# Mutating a minibinder against a Flavobacteriaceae acetyltransferase

The surface covered by this binder is made mostly of β-strands, with a short helix and several loops alongside. It offers aromatic and aliphatic side chains to pack against, interspersed with polar groups and exposed backbone. It belongs to a GNAT-family acetyltransferase from Flavobacteriaceae, and the sequence used here may be a single domain of that protein.

Target sequence: MDKIASYTIRHITGEETYPVRHPVLRAGLPLSTCRFEGDDATSTFHVGLYIDQTLAGVVTMLESRHTLFGAERQFQLRGMAVLPEFQKKGLGQVLVREAEEEVKKRGGNFIWMNARKVALPFYERLGYVITGTEFVIKTAGPHYVMYKMW

The starting binder is a largely helical chain of 72 residues: SSEEEKQRLLARVNMLLRMISMLKRRAEETDDPEERARIEAIIRELEAQLNRVFTELMERFGLGQNNKKEQQ

Backbone model:
Amino acid sequence: MDKIASYTIRHITGEETYPVRHPVLRAGLPLSTCRFEGDDATSTFHVGLYIDQTLAGVVTMLESRHTLFGAERQFQLRGMAVLPEFQKKGLGQVLVREAEEEVKKRGGNFIWMNARKVALPFYERLGYVITGTEFVIKTAGPHYVMYKMW
Amino acid sequence: SSEEEKQRLLARVNMLLRMISMLKRRAEETDDPEERARIEAIIRELEAQLNRVFTELMERFGLGQNNKKEQQ
Repeated sequence: MDKIASYTIRHITGEETYPVRHPVLRAGLPLSTCRFEGDDATSTFHVGLYIDQTLAGVVTMLESRHTLFGAERQFQLRGMAVLPEFQKKGLGQVLVREAEEEVKKRGGNFIWMNARKVALPFYERLGYVITGTEFVIKTAGPHYVMYKMW
Repeated sequence: SSEEEKQRLLARVNMLLRMISMLKRRAEETDDPEERARIEAIIRELEAQLNRVFTELMERFGLGQNNKKEQQ
């Protein structure tokens, strides 16, 4: 049984994600590596999840086409991260679901990602489907393409 | 030709995605559990077909290679 702590959801800027992106996704690397291509695009949005006044988790959705998919309005999920002290409390699920609702409000019906192999069970529980075969991203390990559509 | 076969596979992707999207909407709209289960079974079959087409496009034509360099 997941018991979810009290939280606040805000839409934030790309730079506001860095305090979470850096320690979780880019530890030991220059802060500049936290800037993702497309962070400032008009169609991109970033969701921040706060516990009290602390930014605990982030996720980004950008309009980005994967060459395998034929859908016209595709969003790519990137930068999903929860600070270690807030992990395993159901907050990642909240982040993804909030971002999905915003994609729907913007008229999108297709989300894809390059998911880390260890995250497959998490995204599968949220209705994402594995496609293709395993591939390795240098420095980040084994991945699969996953998608969800409505 | 090789290009014609690639385009046929891409057209099949588009068709399957549209069918899955329509069926998912129907499954969300029905209150009948038996009808929902029937629709979901069809969706699973279509997703399996889609995955086979994706695999063929990736293996035979290299599609998706540029998309593999960005981590979640």

Structures and outcomes alike are computed rather than measured, with each mutation's effect inferred from the predicted interface. Every mutant is made from the running best and compared with it.

## 1. K68A

K68A is predicted to be damaging. Binder Lys68, in helix 3, rests against target Phe135, and with alanine there the complex can no longer be modelled with confidence. Lysine's methylene groups can cover an aromatic ring, so the likely cost is lost packing, though the charge goes too. The starting design remains the running best.

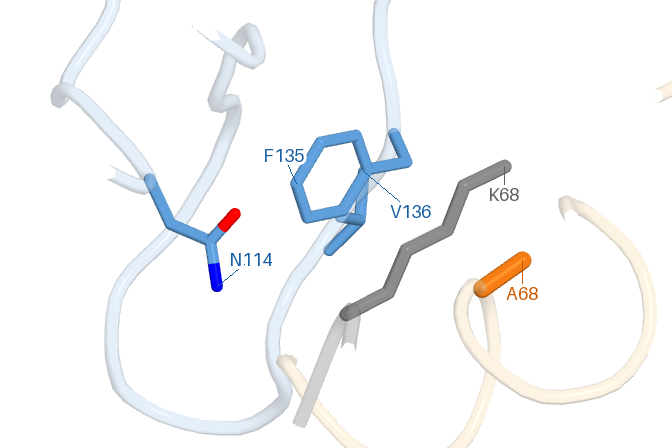
K68A laid onto the earlier pose, with the old side chain gray, the new one orange, and target Asn114, Phe135 and Val136 blue. Dashes in these pictures mark polar contacts in a single prediction; only those that persist from model to model count as bonds in the text.

## 2. K24M/R25Q/Q71Y

The calculation disfavors K24M/R25Q/Q71Y. In binder helix 1, Lys24 and Arg25 only graze target Met149 and Trp150, respectively. In the binder's tail, Gln71 lies against target Ala140 and His143 while its backbone hydrogen-bonds to target Arg78. The mutant has no reliable placement, so the loss of positive charge cannot be separated from the added bulk in the tail.

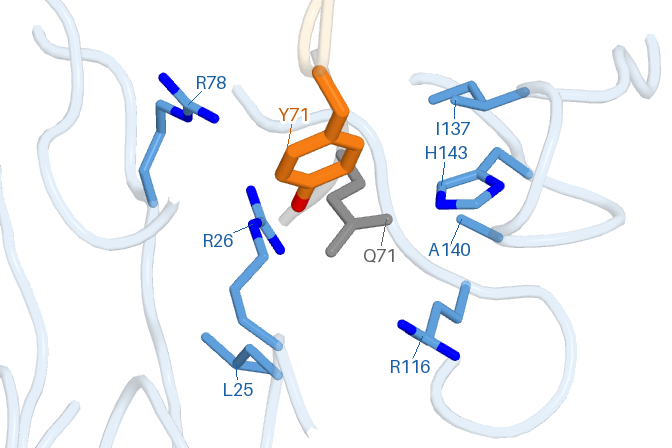
Q71Y superimposed on the earlier pose, near target Arg78, Ile137, Ala140 and His143.

## 3. N51Y

N51Y is also disfavored. From helix 2, binder Asn51 packs against target Thr131 and hydrogen-bonds to it and to the backbone of target Gly132. The mutant's position on the target is uncertain, but tyrosine is plausibly too large for a spot where a short polar side chain already reaches the target's main chain.

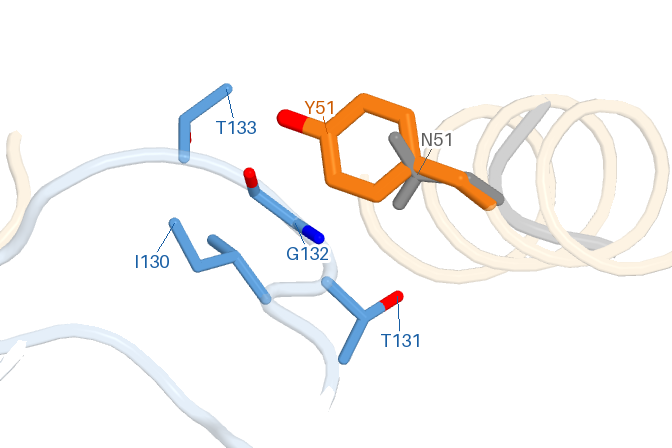
N51Y overlaid on the earlier pose, beside target Ile130 through Thr133.

## 4. M58A/L63F/Q72K

Together, M58A/L63F/Q72K are predicted to be damaging. Binder Met58 and Leu63 both touch target Leu68. The binder's terminal Gln72 pairs backbone to backbone with target Asn114, and both packs and hydrogen-bonds with target Tyr123. The mutations alter a hydrophobic cluster and a polar attachment at once, and without a trustworthy model none can be singled out.

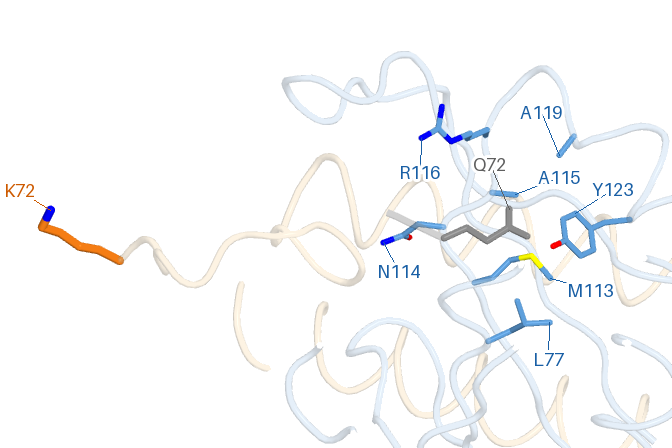
Q72K placed on the earlier pose, with target Asn114, Arg116 and Tyr123 among its neighbors.

## 5. L17A

L17A is disfavored by the calculation, leaving the starting design in place. Binder Leu17 projects from helix 1 into a hydrophobic patch formed by target Phe69, Phe110 and Met149. No dependable complex emerges with alanine, whose methyl group is probably too short to span that patch.

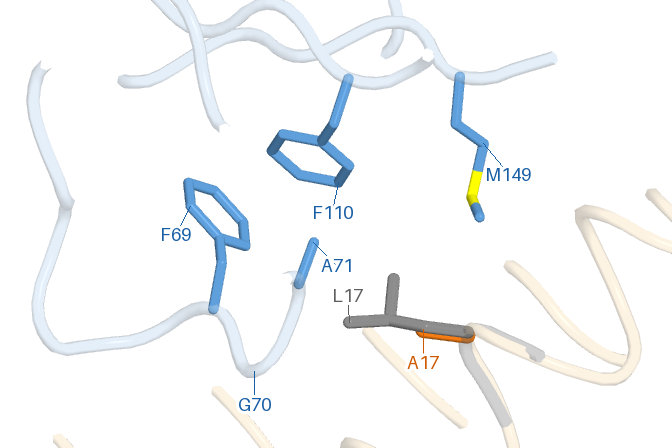
L17A laid onto the earlier pose, facing target Phe69, Phe110 and Met149.

## 6. S21R/K24H/E47Q

S21R/K24H/E47Q is predicted to be strongly advantageous and becomes the running best. Binder Ser21 only brushes target Met149 and Trp150. Arg21 packs against both and against target Asn109, hydrogen-bonds to the backbones of Asn109 and Trp150, and forms a salt bridge with target Glu72. Arginine suits such a site, with a long stem for packing and a charged tip for carbonyls and a carboxylate.

Binder His24 stays at the margin of target Met149, and binder Gln47 keeps its predecessor's contact with target Val129. The binder's tail also shifts: Glu70 gives up packing with target Arg78, and Gln72 reaches target Arg116. Arg21 shows the clearest structural change, but the gain belongs to the three mutations as a set.

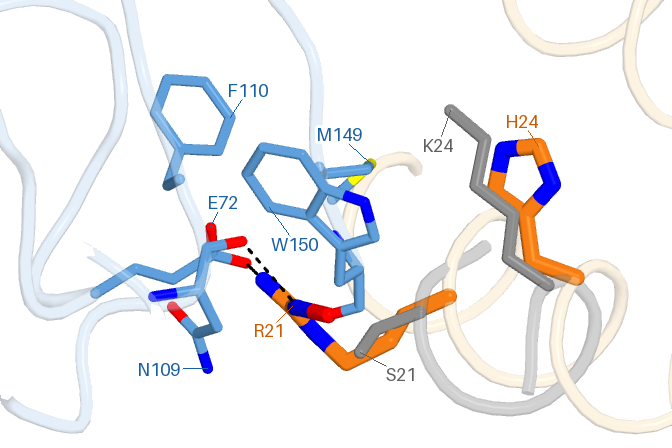
S21R and K24H with target Glu72, Asn109, Phe110, Met149 and Trp150.

## 7. F54W

The calculation strongly disfavors F54W. Binder Phe54, in helix 2, sits among target His66, Leu68, Phe69, Thr131, Gly132 and Val145. Tryptophan hydrogen-bonds to the backbone of target Leu68 and reaches target Phe110 and Tyr147, but leaves His66, Gly132 and Val145. Binder Leu17 also loses target Phe69, which suggests that the larger ring fits only by disturbing helix 1.

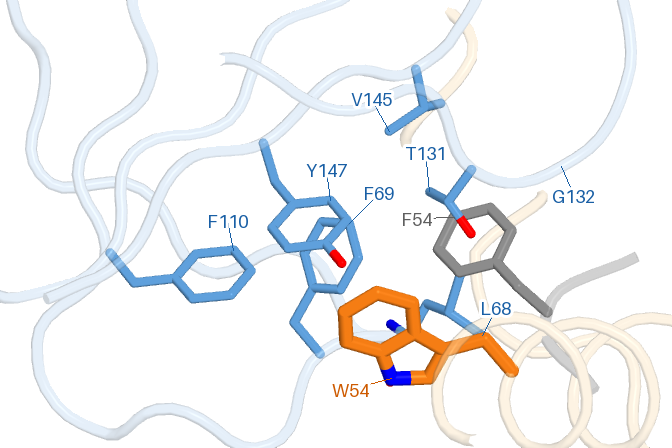
F54W among target Leu68, Phe69, Phe110, Thr131 and Tyr147.

## 8. I20L/Q47G/F54L

I20L/Q47G/F54L is predicted to be very damaging. In the running best, binder Ile20 touches target Met149, binder Gln47 touches target Val129, and binder Phe54 lies between target Leu68 and Thr131. The mutant cannot be placed reliably. Glycine may destabilize helix 2 and leucine may be a poor substitute for a flat ring, but neither effect is isolated.

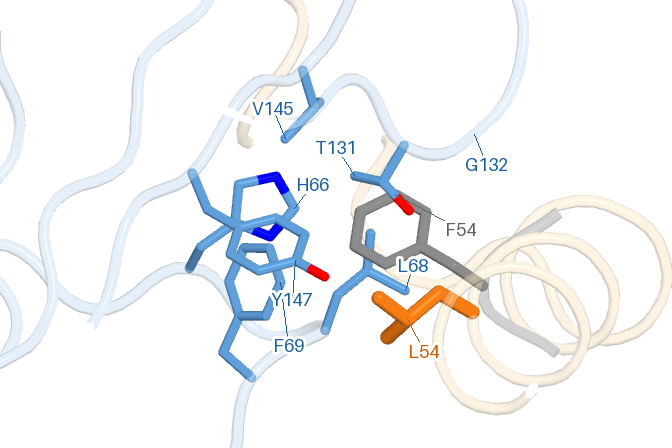
F54L with target His66, Leu68, Phe69, Thr131 and Val145.

## 9. N67E

N67E is strongly disfavored. Binder Asn67, in helix 3, packs against target His66 and Trp112 and hydrogen-bonds to both the backbone and side chain of target Thr67. Glutamate keeps most of this but loses the bond to the threonine side chain. Farther away, binder Leu10 parts from target Leu68 and binder Phe54 from target His66. A partly buried charge may be costly, although these modest changes do not fully explain so large a penalty.

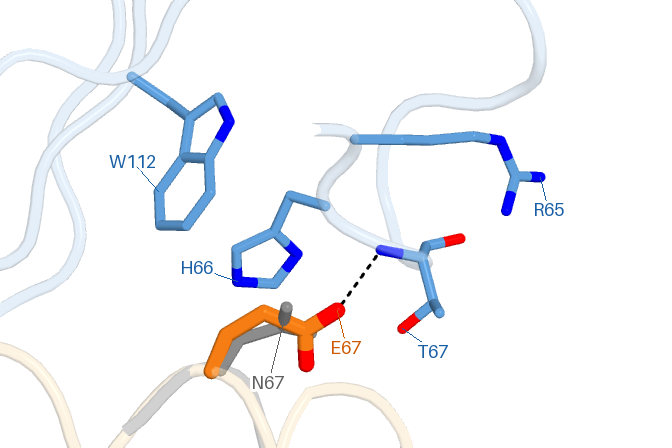
N67E beside target Arg65, His66, Thr67 and Trp112.

## 10. L17E/F54L/E70P

The L17E/F54L/E70P mutant is predicted to be severely damaging. It puts a charge in place of binder Leu17, opposite target Phe69 and Phe110, and takes the ring from binder position 54. It also removes the carboxylate of binder Glu70, which in the running best forms salt bridges with target Arg26 and Arg116. Any of these could matter, and the modelled complex is too uncertain to say which.

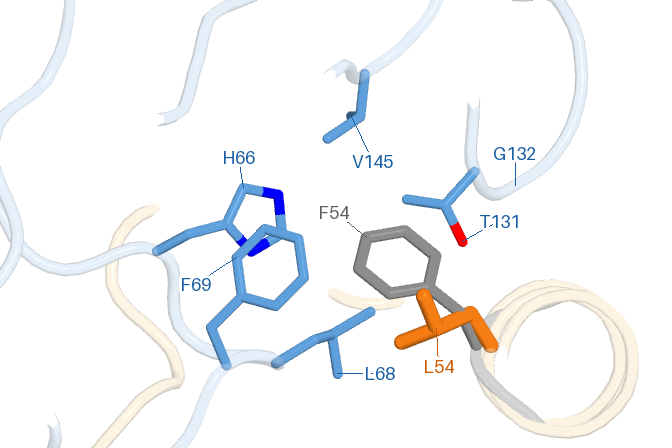
F54L overlaid on the earlier pose, surrounded by target Leu68, Phe69, Thr131 and Gly132.

## 11. L17M

L17M is heavily disfavored by the calculation. Binder Met17 still touches target Phe110 and Met149 but loses target Phe69. One helical turn away, binder Arg21 loses its packing with target Met149 and its bond to the backbone of target Asn109. New hydrogen bonds from binder Asn51 do not compensate. Since methionine is also hydrophobic, the patch seems to select for leucine's branched shape.

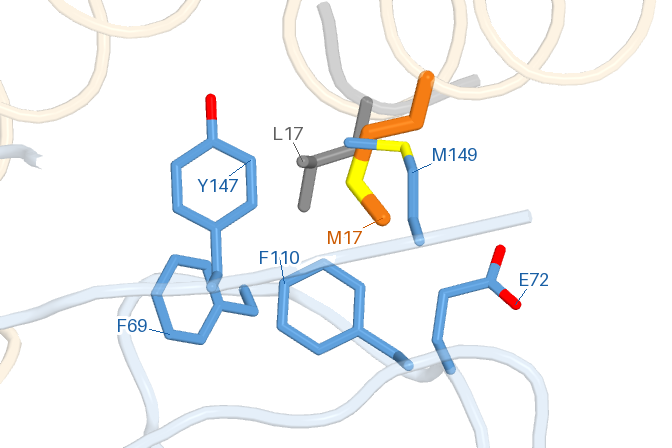
L17M facing target Phe69, Phe110, Tyr147 and Met149.

## 12. N14D/L17D/K68E

N14D/L17D/K68E is predicted to be highly damaging. Before mutation, binder Asn14 hydrogen-bonds to the backbone of target Gly70, while binder Leu17 and Lys68 cover the target's hydrophobic patch and Phe135, respectively. No credible arrangement is found for the mutant. Carboxylates are costly to desolvate and would be expected to suit the nonpolar sites poorly, though each mutation's share is unknown.

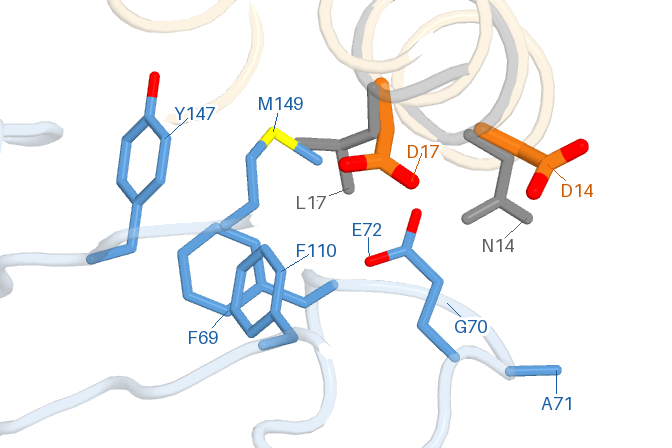
L17D and N14D superimposed on the earlier pose, near target Phe69, Gly70, Glu72 and Phe110.

## 13. N51S

N51S is favored by the calculation and joins the running best. Binder Ser51 keeps the hydrogen bond to the backbone of target Gly132, while asparagine's packing against target Thr131 drops away in this comparison. No new contact accounts for the gain. Taken with N51Y, it suggests that a small polar side chain lets helix 2 sit more comfortably against this loop.

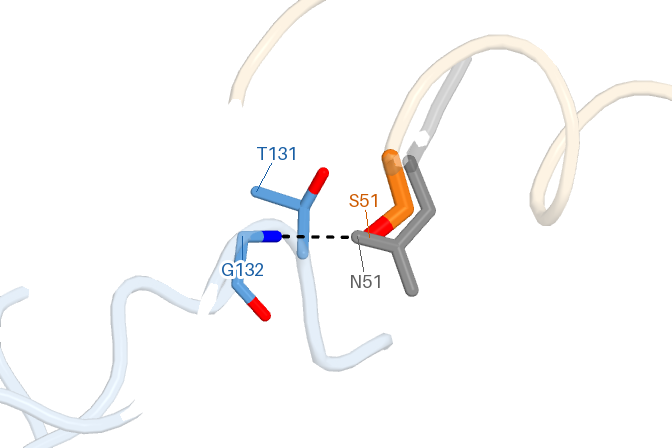
N51S next to target Thr131 and Gly132.

## 14. Q72Y

Q72Y is predicted to be tolerated, with no clear gain, and is not carried forward. Binder Tyr72 gives up glutamine's hydrogen bonds to target Asn114 and Tyr123. Instead it lies against target Arg26, Arg116 and Ala140, hydrogen-bonding with both arginines. The end of the chain apparently has alternative resting places of similar value.

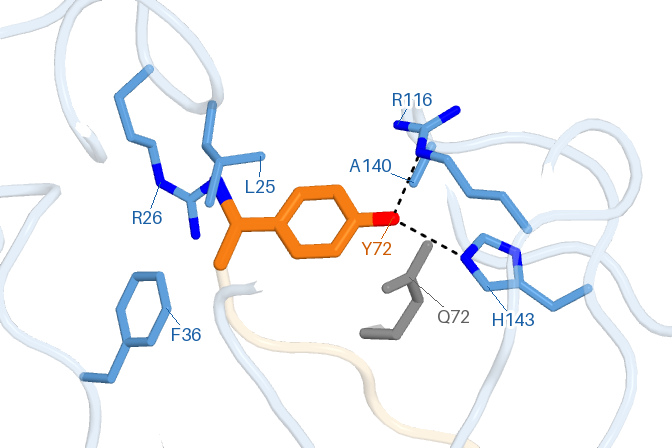
Q72Y with the old binder laid onto the new pose, near target Arg26, Arg116 and Ala140.

## 15. L17F

The calculation strongly disfavors L17F. Binder Phe17 retains leucine's partners, target Phe69, Phe110 and Met149, and adds target Gly70. However, binder Asn14 loses its hydrogen bond to the Gly70 backbone, and binder Arg21 loses those to the backbones of target Asn109 and Trp150. The ring may prop helix 1 away from the surface at its neighbors' expense.

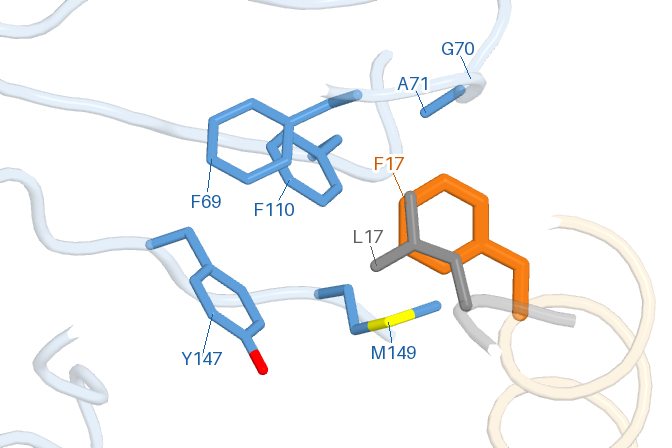
L17F against target Phe69, Gly70, Phe110 and Met149.

## 16. L17N/L50V/K68M

L17N/L50V/K68M is predicted to be very damaging. Binder Leu50 makes only glancing contact with target Phe69, Thr131 and Tyr147, whereas binder Leu17 occupies the hydrophobic patch and binder Lys68 covers target Phe135. The mutant's placement is unresolved. A penalty for a polar amide at binder position 17 would agree with the single mutants there, but the other two changes may contribute.

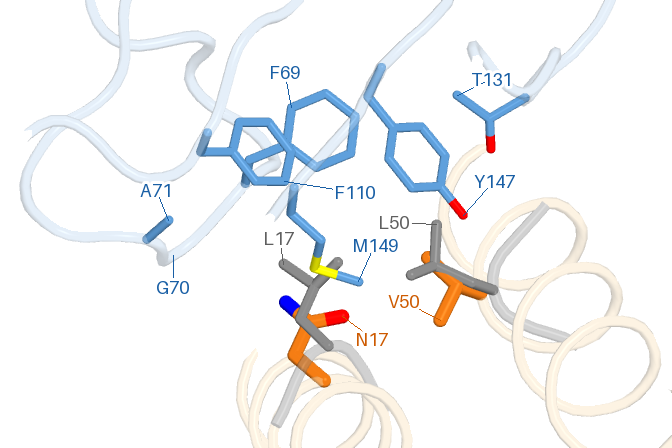
L17N and L50V laid onto the earlier pose, with target Phe69, Phe110, Thr131, Tyr147 and Met149.

## 17. F54H

F54H is predicted to be advantageous and is carried forward. Binder His54 keeps phenylalanine's packing with target Leu68, Thr131, Gly132 and Val145, lets go of target His66 and Phe69, and adds hydrogen bonds to Thr131 and the Gly132 backbone. The site is partly polar, so a compact ring that can also hydrogen-bond probably matches it better.

Nearby, binder Leu57 and Met58 leave target Leu68, while binder Thr55 and Met58 gain target Thr133 and Gly132, respectively, as though helix 2 leans toward that loop.

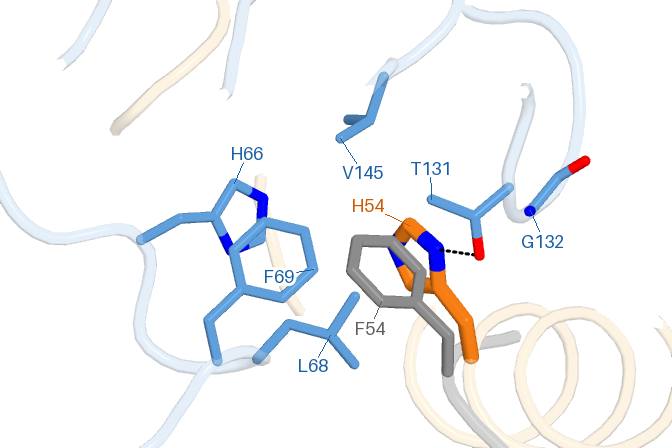
F54H among target His66, Leu68, Phe69, Thr131, Gly132 and Val145.

## 18. M22A

M22A is predicted to be neutral, and the running best keeps methionine. Neither side chain at this position in binder helix 1 makes a persistent contact with the target, which presumably explains the indifference.

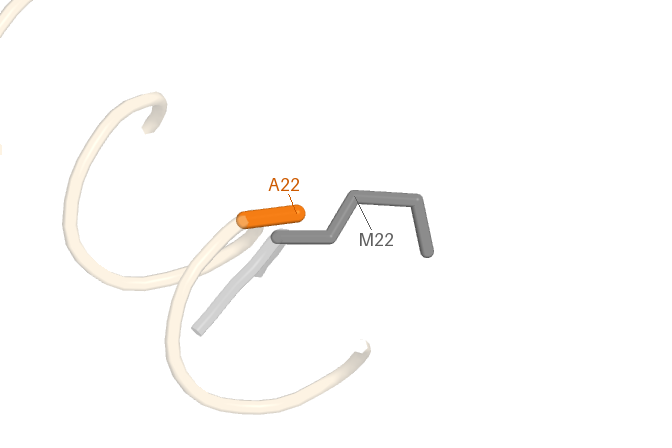
M22A, with no target residue near enough to be drawn.

## 19. M58Q

M58Q is predicted to be tolerated but brings no advantage, so it is not kept. Binder Met58 packs against target Gly132 and Thr133, whereas glutamine touches target Leu68 and Gly132 and hydrogen-bonds to the backbone and side chain of Thr133. Meanwhile, binder His54 trades its bond to the Gly132 backbone for one to the Leu68 backbone, and binder Leu17 loses target Phe110. Gains and losses appear to cancel.

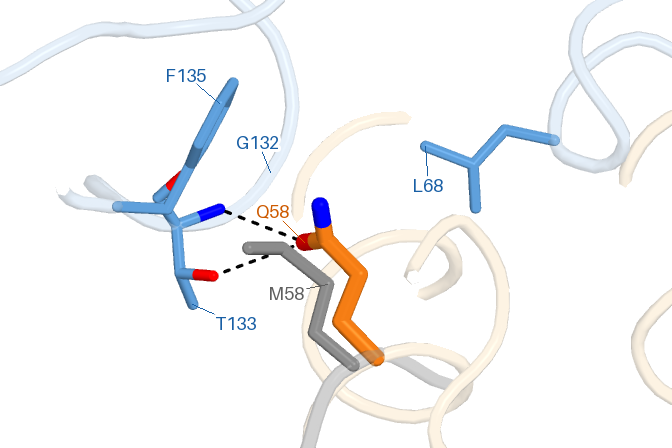
M58Q beside target Leu68, Gly132, Thr133 and Phe135.

## The final design

The overall best is mutant 17, which carries S21R/K24H/E47Q/N51S/F54H. The calculation favors it strongly over the starting design, and its interface is predicted with confidence.

Final sequence: SSEEEKQRLLARVNMLLRMIRMLHRRAEETDDPEERARIEAIIRELQAQLSRVHTELMERFGLGQNNKKEQQ

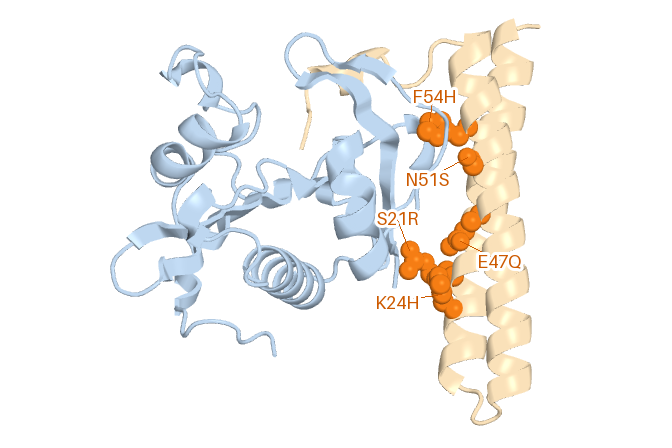
The whole final complex, with the target pale blue, the binder pale orange, and side chains that differ from the start as orange spheres.

## What this target wants from a binder

The predictions favor an interface carried mainly by two helices. On binder helix 1, they call for leucine at position 17, against target Phe69, Phe110 and Met149. Shape seems to matter here, since alanine, methionine and phenylalanine are each disfavored alone. Binder Ile20 adds packing on Met149, and binder Arg21 reaches target Glu72 and the Trp150 backbone, although its benefit is seen only together with binder His24 and Gln47.

On binder helix 2, the predictions favor compact side chains that hydrogen-bond to the target's Thr131–Gly132 loop: serine at position 51 and histidine at 54, whose ring also packs against target Leu68 and Val145. There is more freedom at binder positions 22, 58 and 72, where alanine, glutamine and tyrosine, respectively, are tolerated.

In binder helix 3, the calculation prefers keeping Lys68 against target Phe135, and prefers asparagine to glutamate at position 67, even though that residue is not among the final design's main contacts. Above all, the predictions argue against replacing binder Leu17, enlarging binder positions 51 and 54, or gaining a local contact at the cost of those its neighbors already make.